# Fitting a minibinder to a helical face of a DUF1542 protein

The site on the DUF1542 domain-containing protein from Fructobacillus fructosus posed a problem of mixed chemistry. Its helical surface offered small nonpolar patches among charged and amide side chains, and covering such polar groups costs them their contact with water.

Target sequence: MDADHKPGTSTDGQKTTQKGNVDAEAKKVSDAIKADTTLTTDEKNAQLAKVEADRIKANQNIDNAADADAINAAEANGKVAIDADHVPGTPTDDYKKTKRVTSMMRPRRCRTPLRRTIR

Starting binder, 92 residues: SREERRRFVREAKRFFEENGLDFEEAFRRAMNADGDVDAIAAIAAEQRAELGRRRPGDVDDEVQREAMELFLEAVLVAGQASGSDEFAALLQ

Folding the sequences together gives this model.
């Protein structure tokens, strides 16, 4: 009668736990991206955005899963996607260019639209 | 629910605008990417980079991540679930 919805069984509790596992994997990979000195700031931002997008999708897939096997697959697939998002950079050319031409490649505060969008 | 999706998008919009980001432009671009996760992530990364420029020095990593996360969830969860015909309503 109530076998479909057992508290703390294979679905609701499992979904909560395994979304936590996906979140932890995303944090671990995000921390690795931030610490990766072979990446430019732009590359870090791109990879961090992909990690977050993959985390959100994986957690949606877990929430939408119909049974324990589907939850396990969604977590596993999500972690694979998240792990693939950290791609070490080419530390020679792009890193050196960023350091040497920062004033040219980073149109900082003087380009902010705030002065134009006051109105 | 539809109401919850609208509420979430409005909260993301407020967060962006409080931080000097143009949520409506970014959201429109991301919704026009037609579910292309890589293109949507690239737009989110642009917003994160823009936030770093507006708050240089010690912009907290959690603030930058929150802006990116709110944007991605607004697009990928709320926007995609609503479809393009609710696009204008989500921005109200």
């Amino acid at each position: 009668m109530d076998a479909d919805h057992k508290p703390g069984t294979s679905t609701d509790g499992q979904k909560t736990t395994q979304k936590g596992n996906v979140d932890a994997e995303a944090k671990k990979v995000s921390d690795a991206i931030k610490a990766d000195t072979t990446l430019t700031t732009d590359e870090k931002n791109a990879q961090l955005a992909k990690v977050e997008a993959d985390r959100i999708k994986a957690n949606q897939n877990i929430d939408n899963a119909a049974d324990a096997d589907a939850i396990n697959a969604a977590e596993a697939n999500g972690k694979v996607a998240i792990d693939a998002d950290h791609v070490p950079g080419t530390p020679t050319d792009d890193y050196k260019k960023t350091k040497r031409v920062t004033s040219m490649m980073r149109p900082r505060r003087c380009r902010t639209p705030l002065r134009r969008t006051i109105r | 629910s539809r109401e919850e999706r609208r509420r979430f998008v409005r909260e993301a919009k407020r967060f962006f605008e409080e931080n000097g980001l143009d949520f409506e432009e970014a959201f429109r671009r991301a919704m026009n990417a037609d579910g292309d996760v890589d293109a949507i992530a690239a737009i989110a990364a642009e917003q994160r980079a823009e936030l770093g420029r507006r708050r240089p020095g010690d912009v907290d990593d959690e603030v930058q991540r929150e802006a990116m996360e709110l944007f991605l969830e607004a697009v990928l969860v709320a926007g995609q679930a609503s479809g393009s015909d609710e696009f204008a309503a989500l921005l109200q």

All structures and effects on binding described here were computed, with none measured in a laboratory. Each round made substitutions in the incumbent, the best design so far. At the start, binder helices 3 and 4 faced the target.

## Round 1

Serine went in place of Ala44, a helix 3 residue that grazed target Ala49. The result was a large predicted loss, and alanine stayed. No reliable binding arrangement emerged, perhaps because this spot could not accommodate a hydroxyl.

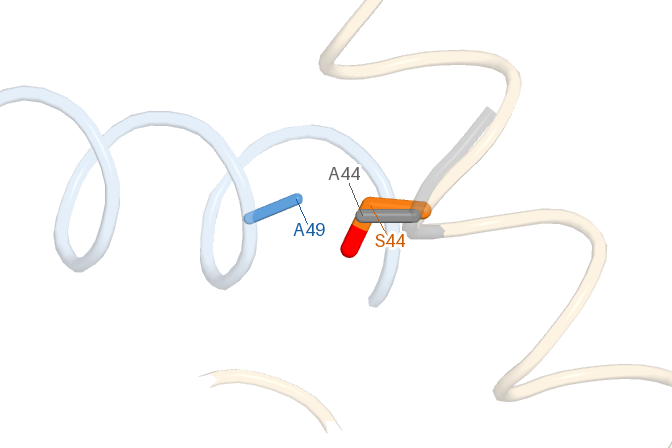
Serine (orange) in place of Ala44 (gray) near target Ala49 (blue), with the variant laid onto the earlier pose. Each close-up shows one of several predicted models, with close polar atoms joined by dashes; the text counts only contacts that most of the models share.

## Round 2

Glutamine was put in place of Arg65, which sat on helix 4 without a steady target contact. Predicted affinity increased greatly, making this the incumbent. Gln65 only brushed target Lys34, but binder Val37 gained packing against target Lys57, binder Arg48 a hydrogen bond to target Asn45, and binder Leu76 a backbone hydrogen bond to target Gln60. Removing positive charge near Lys34 may have let the helices settle better.

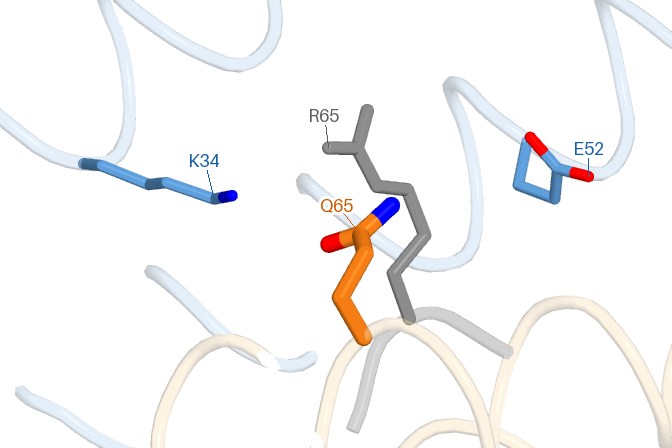
Glutamine in place of Arg65, with target Lys34 and Glu52.

## Round 3

Helix 3 received glutamine in place of Gly52, which had no lasting target contact. The substitution was predicted to be tolerated, without benefit, and was not kept. Gln52 hydrogen-bonded to target Asn45, possibly only repaying the cost of ordering a flexible side chain.

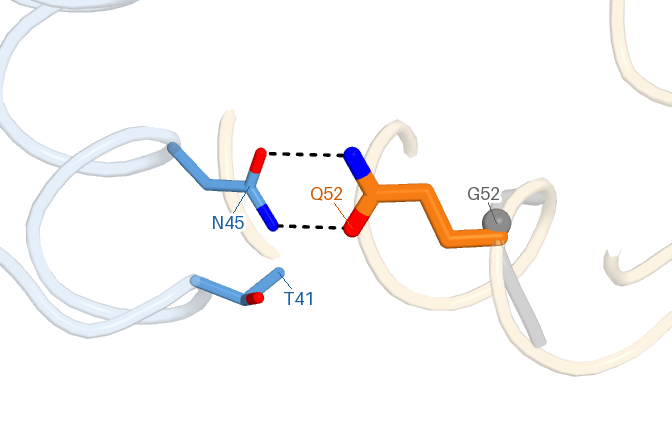
Glutamine in place of Gly52, with target Thr41 and Asn45.

## Round 4

Asparagine went in place of Glu69, which lay on helix 4 against the similarly charged target Glu52. Predicted affinity hardly moved, and the incumbent stood. Asn69 kept the contact without the repulsion, and binder Gln65 hydrogen-bonded to target Lys34. Lost packing of binder Met68 against target Glu52, and binder Leu72 against target Ala53, may have offset this.

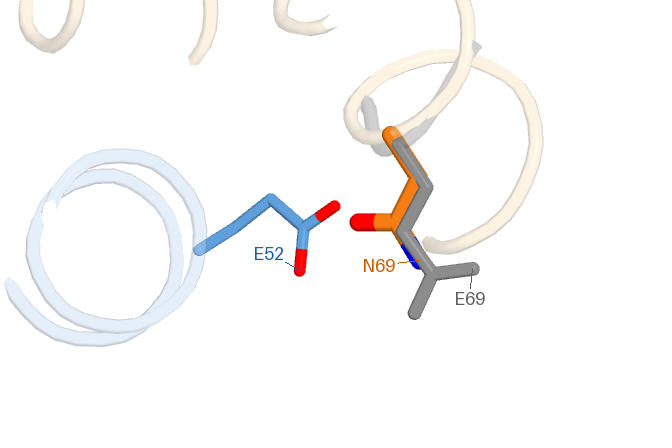
Asparagine in place of Glu69, with target Glu52.

## Round 5

Helix 3 took valine in place of Ala41 and tyrosine in place of Arg48. The alanine had rested against target Ala49 and Lys50, while the arginine had hydrogen-bonded to target Asn45 and lain near target Lys34. The pair was predicted to be severely damaging and was dropped. No dependable pose remained; crowding or the lost hydrogen bond could have been responsible, but neither substitution was tested alone.

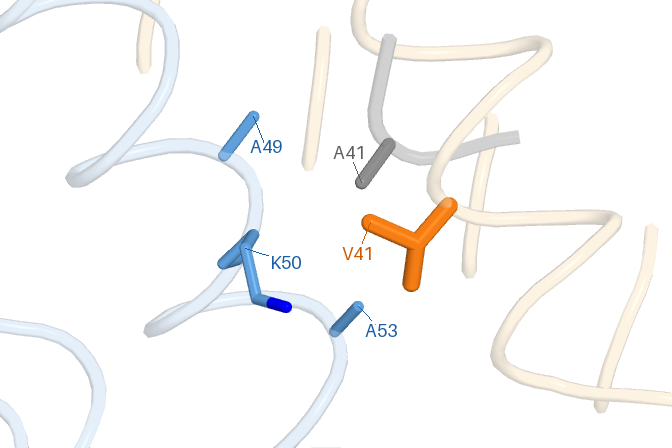
Valine in place of Ala41, with target Ala49, Lys50 and Ala53.

## Round 6

Serine was tried in place of binder Ala49, which lightly touched target Asn45 from helix 3. This was predicted to stabilize the complex and was carried forward. Ser49 hydrogen-bonded to target Asp42 and Asn45, apparently satisfying these polar groups with little added bulk.

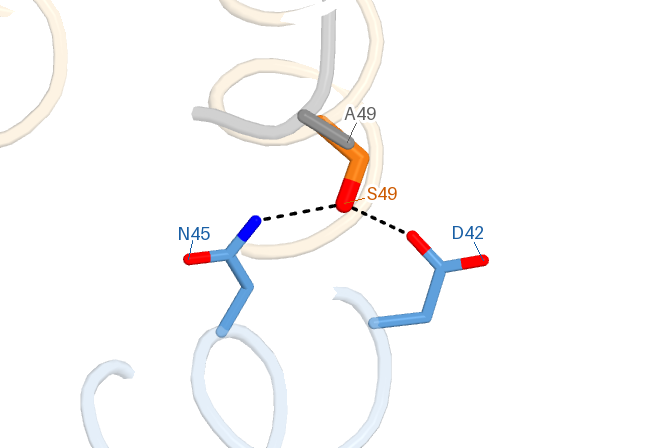
Serine in place of binder Ala49, with target Asp42 and Asn45.

## Round 7

Glutamine again went in place of Gly52, which still lacked a steady target partner. Predicted affinity decreased, so glycine remained. Gln52 hydrogen-bonded to target Asn45 as in round 3, but may now have competed with binder Ser49 for that amide.

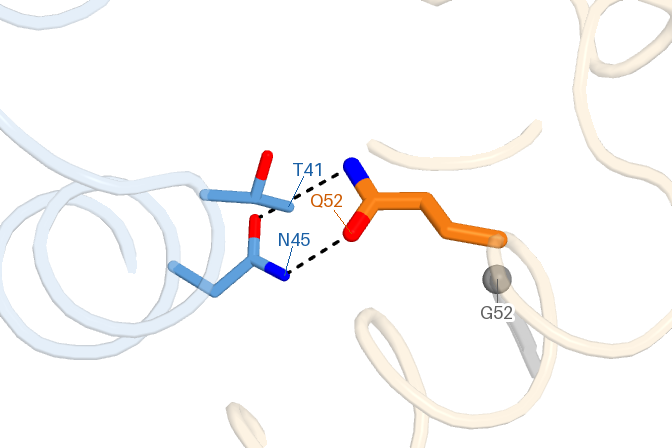
Glutamine in place of Gly52, with target Thr41 and Asn45.

## Round 8

This round combined glutamine in place of the noncontacting Gly52 with asparagine in place of Glu69, which touched target Glu52. A predicted loss left the incumbent unchanged. Gln52 bonded to target Asn45, and Asn69 lay against target Glu52, which lost its contact with binder Met68. Competition around Asn45 may again have contributed.

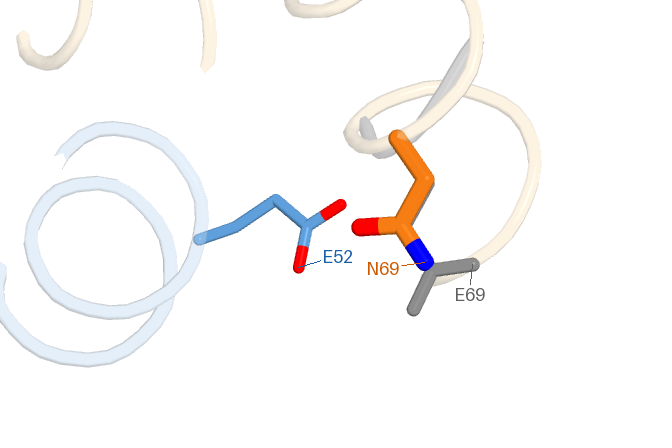
Asparagine in place of Glu69 beside target Glu52, with the old binder laid onto the new pose.

## Round 9

Helix 4 received arginine in place of Glu69, beside target Glu52, and threonine in place of Leu72, which covered target Ala49, Glu52 and Ala53. Together they were predicted to destabilize the complex strongly, and neither was kept. Arg69 still touched target Glu52, Thr72 met target Ala53 and Ile56, and binder Ser49 lost its hydrogen bonds. Reduced nonpolar coverage may have outweighed new packing farther along helix 4, though the substitutions were not separated.

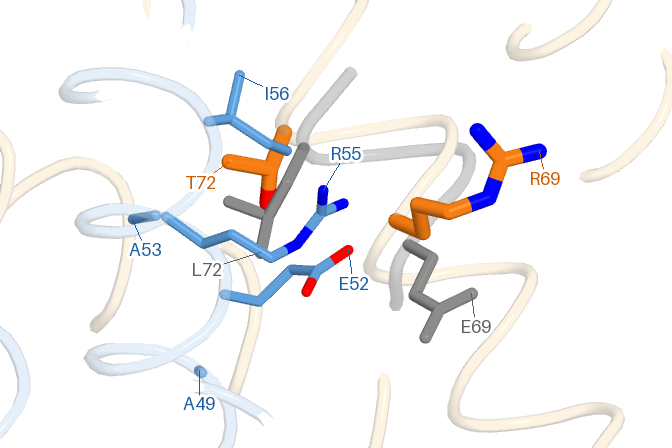
Threonine in place of Leu72 and arginine in place of Glu69, with target Ala49, Glu52, Ala53, Arg55 and Ile56.

## Round 10

On helix 4, arginine went in place of Gln64, which had no steady target contact, and threonine in place of Val77, which skimmed target Ile56 and Gln60. The combination was predicted to be damaging and was discarded. Arg64 found no partner, and Thr77 brushed only Gln60. Binder Glu73 and Gln80 gained packing, but binder Ser49 lost its bond to target Asp42, which may have mattered more.

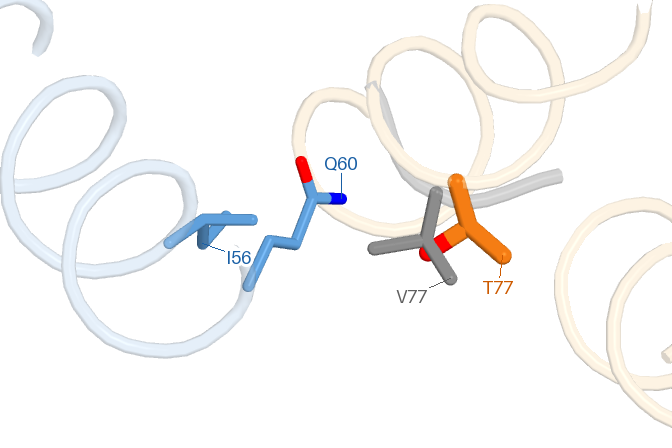
Threonine in place of Val77, with target Ile56 and Gln60.

## Round 11

Arginine in place of the noncontacting Gln64 was next tried alone. It brought a predicted loss, and glutamine stayed. Arg64 made no lasting contact, suggesting an indirect effect: binder Ser49 again lost its bond to target Asp42, and binder Glu73 approached the like charge of target Glu52.

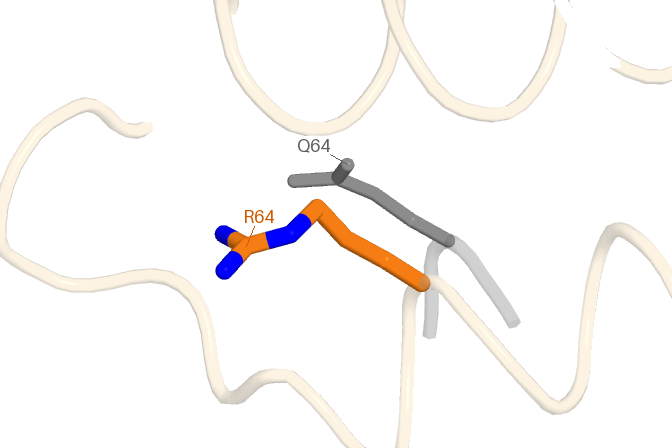
Arginine in place of Gln64, with no target residue close enough to draw.

## Round 12

Isoleucine went in place of Phe8, a helix 1 residue without steady target contact, and asparagine in place of Glu69, against target Glu52. The pair was predicted to be advantageous and became the incumbent. Ile8 stayed off the target, while Asn69 touched Glu52 without repulsion. Binder Gln65 hydrogen-bonded to target Lys34 and binder Gln80 met target Gln60, although binder Asp61 lost its salt bridge to Lys34 and binder Val37 and Met68 lost packing. Since Asn69 alone had been neutral in an earlier background, altered packing within the binder may have complemented the charge relief.

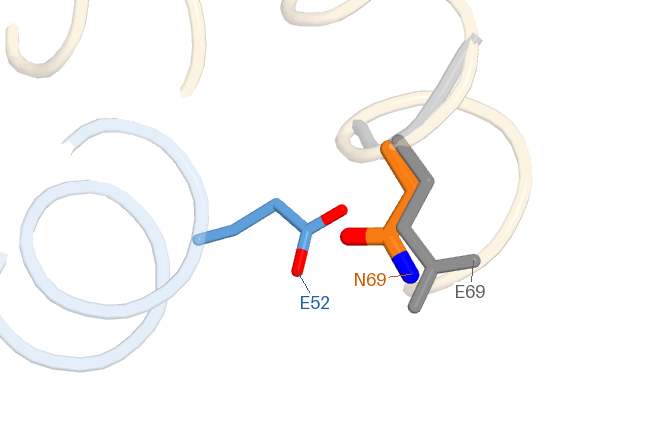
Asparagine in place of Glu69, with target Glu52.

## Round 13

Phenylalanine was put in place of Ser49, the hydrogen-bonding partner of target Asp42 and Asn45. Predicted affinity decreased, and serine was retained. The ring merely grazed Asp42, and binder Ala45 parted from target Ala46, suggesting that nonpolar bulk suited this polar patch poorly.

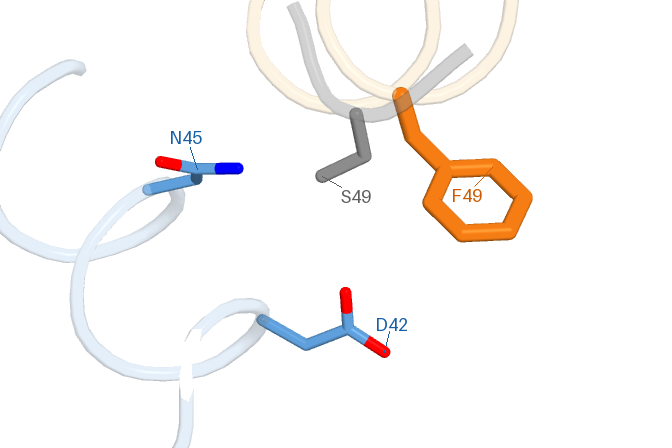
Phenylalanine in place of Ser49, with target Asp42 and Asn45.

## Round 14

Helix 4 took methionine in place of Leu76, which lay against target Ala53 and Ile56 and had a backbone hydrogen bond to target Gln60. Predicted affinity was essentially unchanged, so leucine stayed. Met76 preserved those contacts and also reached target Lys57, so either flexible nonpolar chain seemed adequate.

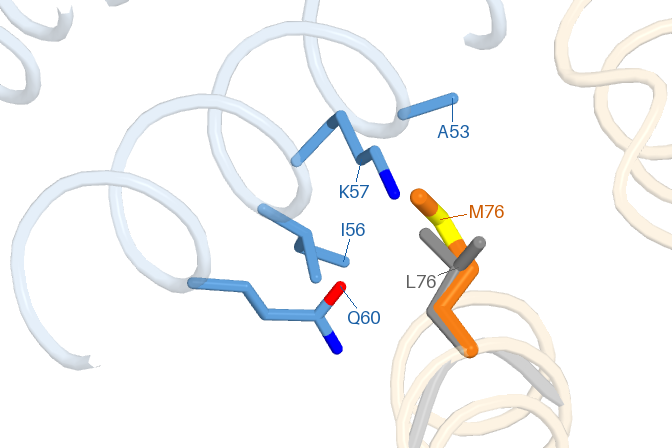
Methionine in place of Leu76, with target Ala53, Ile56, Lys57 and Gln60.

## Round 15

Phenylalanine went in place of Leu72, which now rested on target Ala49 and Glu52. A large predicted loss ruled it out. The binder could no longer be placed with confidence, possibly because the rigid ring did not fit between closely packed helices.

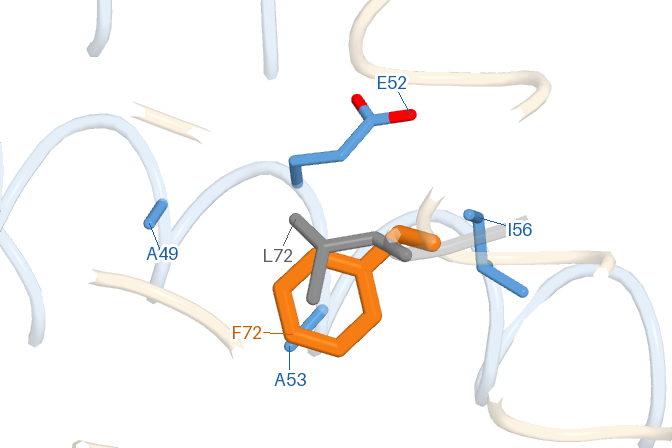
Phenylalanine in place of Leu72, with target Ala49, Glu52, Ala53 and Ile56.

## Round 16

Methionine was tried in place of Gln80, which touched target Gln60 from helix 4. It was predicted to be tolerated but did not displace the incumbent. Met80 made no steady contact, while binder Val37 regained target Lys57 and binder Asp61 its salt bridge to target Lys34. These gains perhaps balanced the lost contact and the renewed approach of binder Arg48 to that same Lys34.

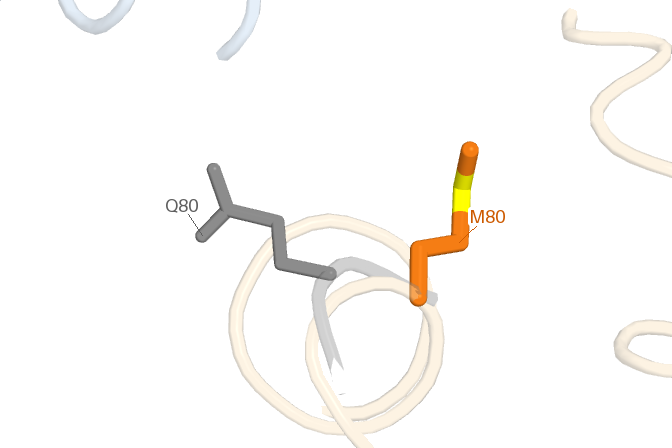
Methionine in place of Gln80, with the old binder laid onto the new pose and no target residue close enough to draw.

## Round 17

Alanine went back in place of Ser49, which hydrogen-bonded to target Asp42 and Asn45. The reversal was predicted to destabilize the complex, and serine remained. The alanine held no steady contact, the pose shifted, and binder Ala45 and Gln65 lost their respective interactions with target Ala46 and Lys34. The hydroxyl probably helped hold the binder in register.

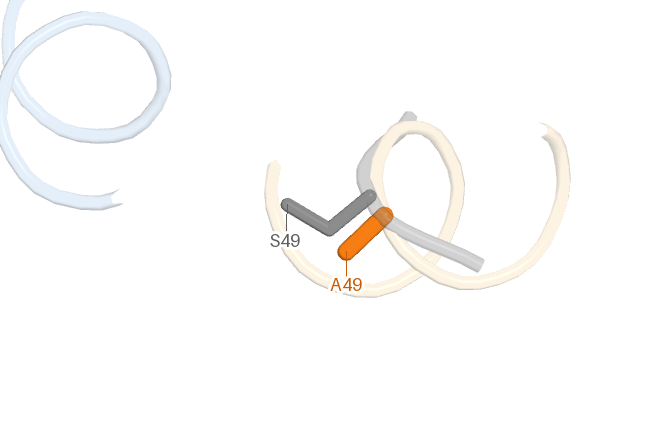
Alanine in place of Ser49, with the old binder laid onto the new pose and no target residue close enough to draw.

## The final design and what the target favored

The best design came from round 12, with a confidently modelled interface and a large predicted gain over the start. It carried Ile8, Ser49, Gln65 and Asn69.

Final sequence: SREERRRIVREAKRFFEENGLDFEEAFRRAMNADGDVDAIAAIAAEQRSELGRRRPGDVDDEVQQEAMNLFLEAVLVAGQASGSDEFAALLQ

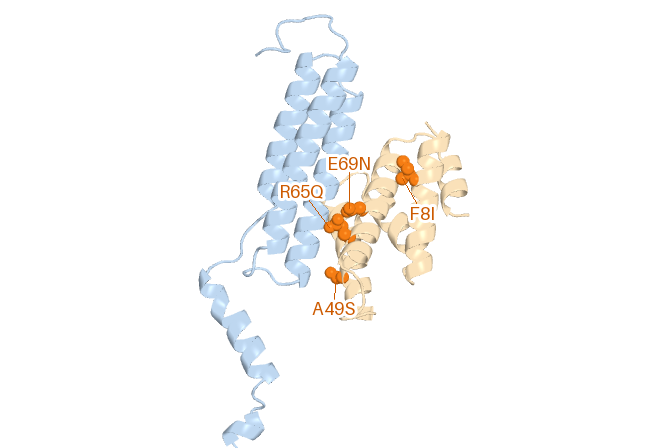
The final complex, with the target pale blue, the binder pale orange and side chains that differ from the start as orange spheres.

The predictions favored a close nonpolar fit over target Leu48, Ala49, Ala53 and Ile56, supplied by binder Ala41, Met68, Leu72 and Leu76. Binder position 72 did best with leucine, while position 76 also accepted methionine. At the polar end, they favored a small hydroxyl at binder position 49 for target Asp42 and Asn45, alongside binder Ala45 and Arg48. A neutral amide was preferred at binder position 65, near target Lys34. Another suited position 69, beside target Glu52, though it brought a predicted gain only together with Ile8.

Within the binder, the predictions argued against serine at 44, alanine or phenylalanine at 49, arginine at 64 or 65, phenylalanine at 72, and glutamine at 52 once Ser49 was present. Val41 with Tyr48, and Arg69 with Thr72, were strongly disfavored as pairs. An added contact was not enough by itself: the predictions favored changes that suited the rest of the interface.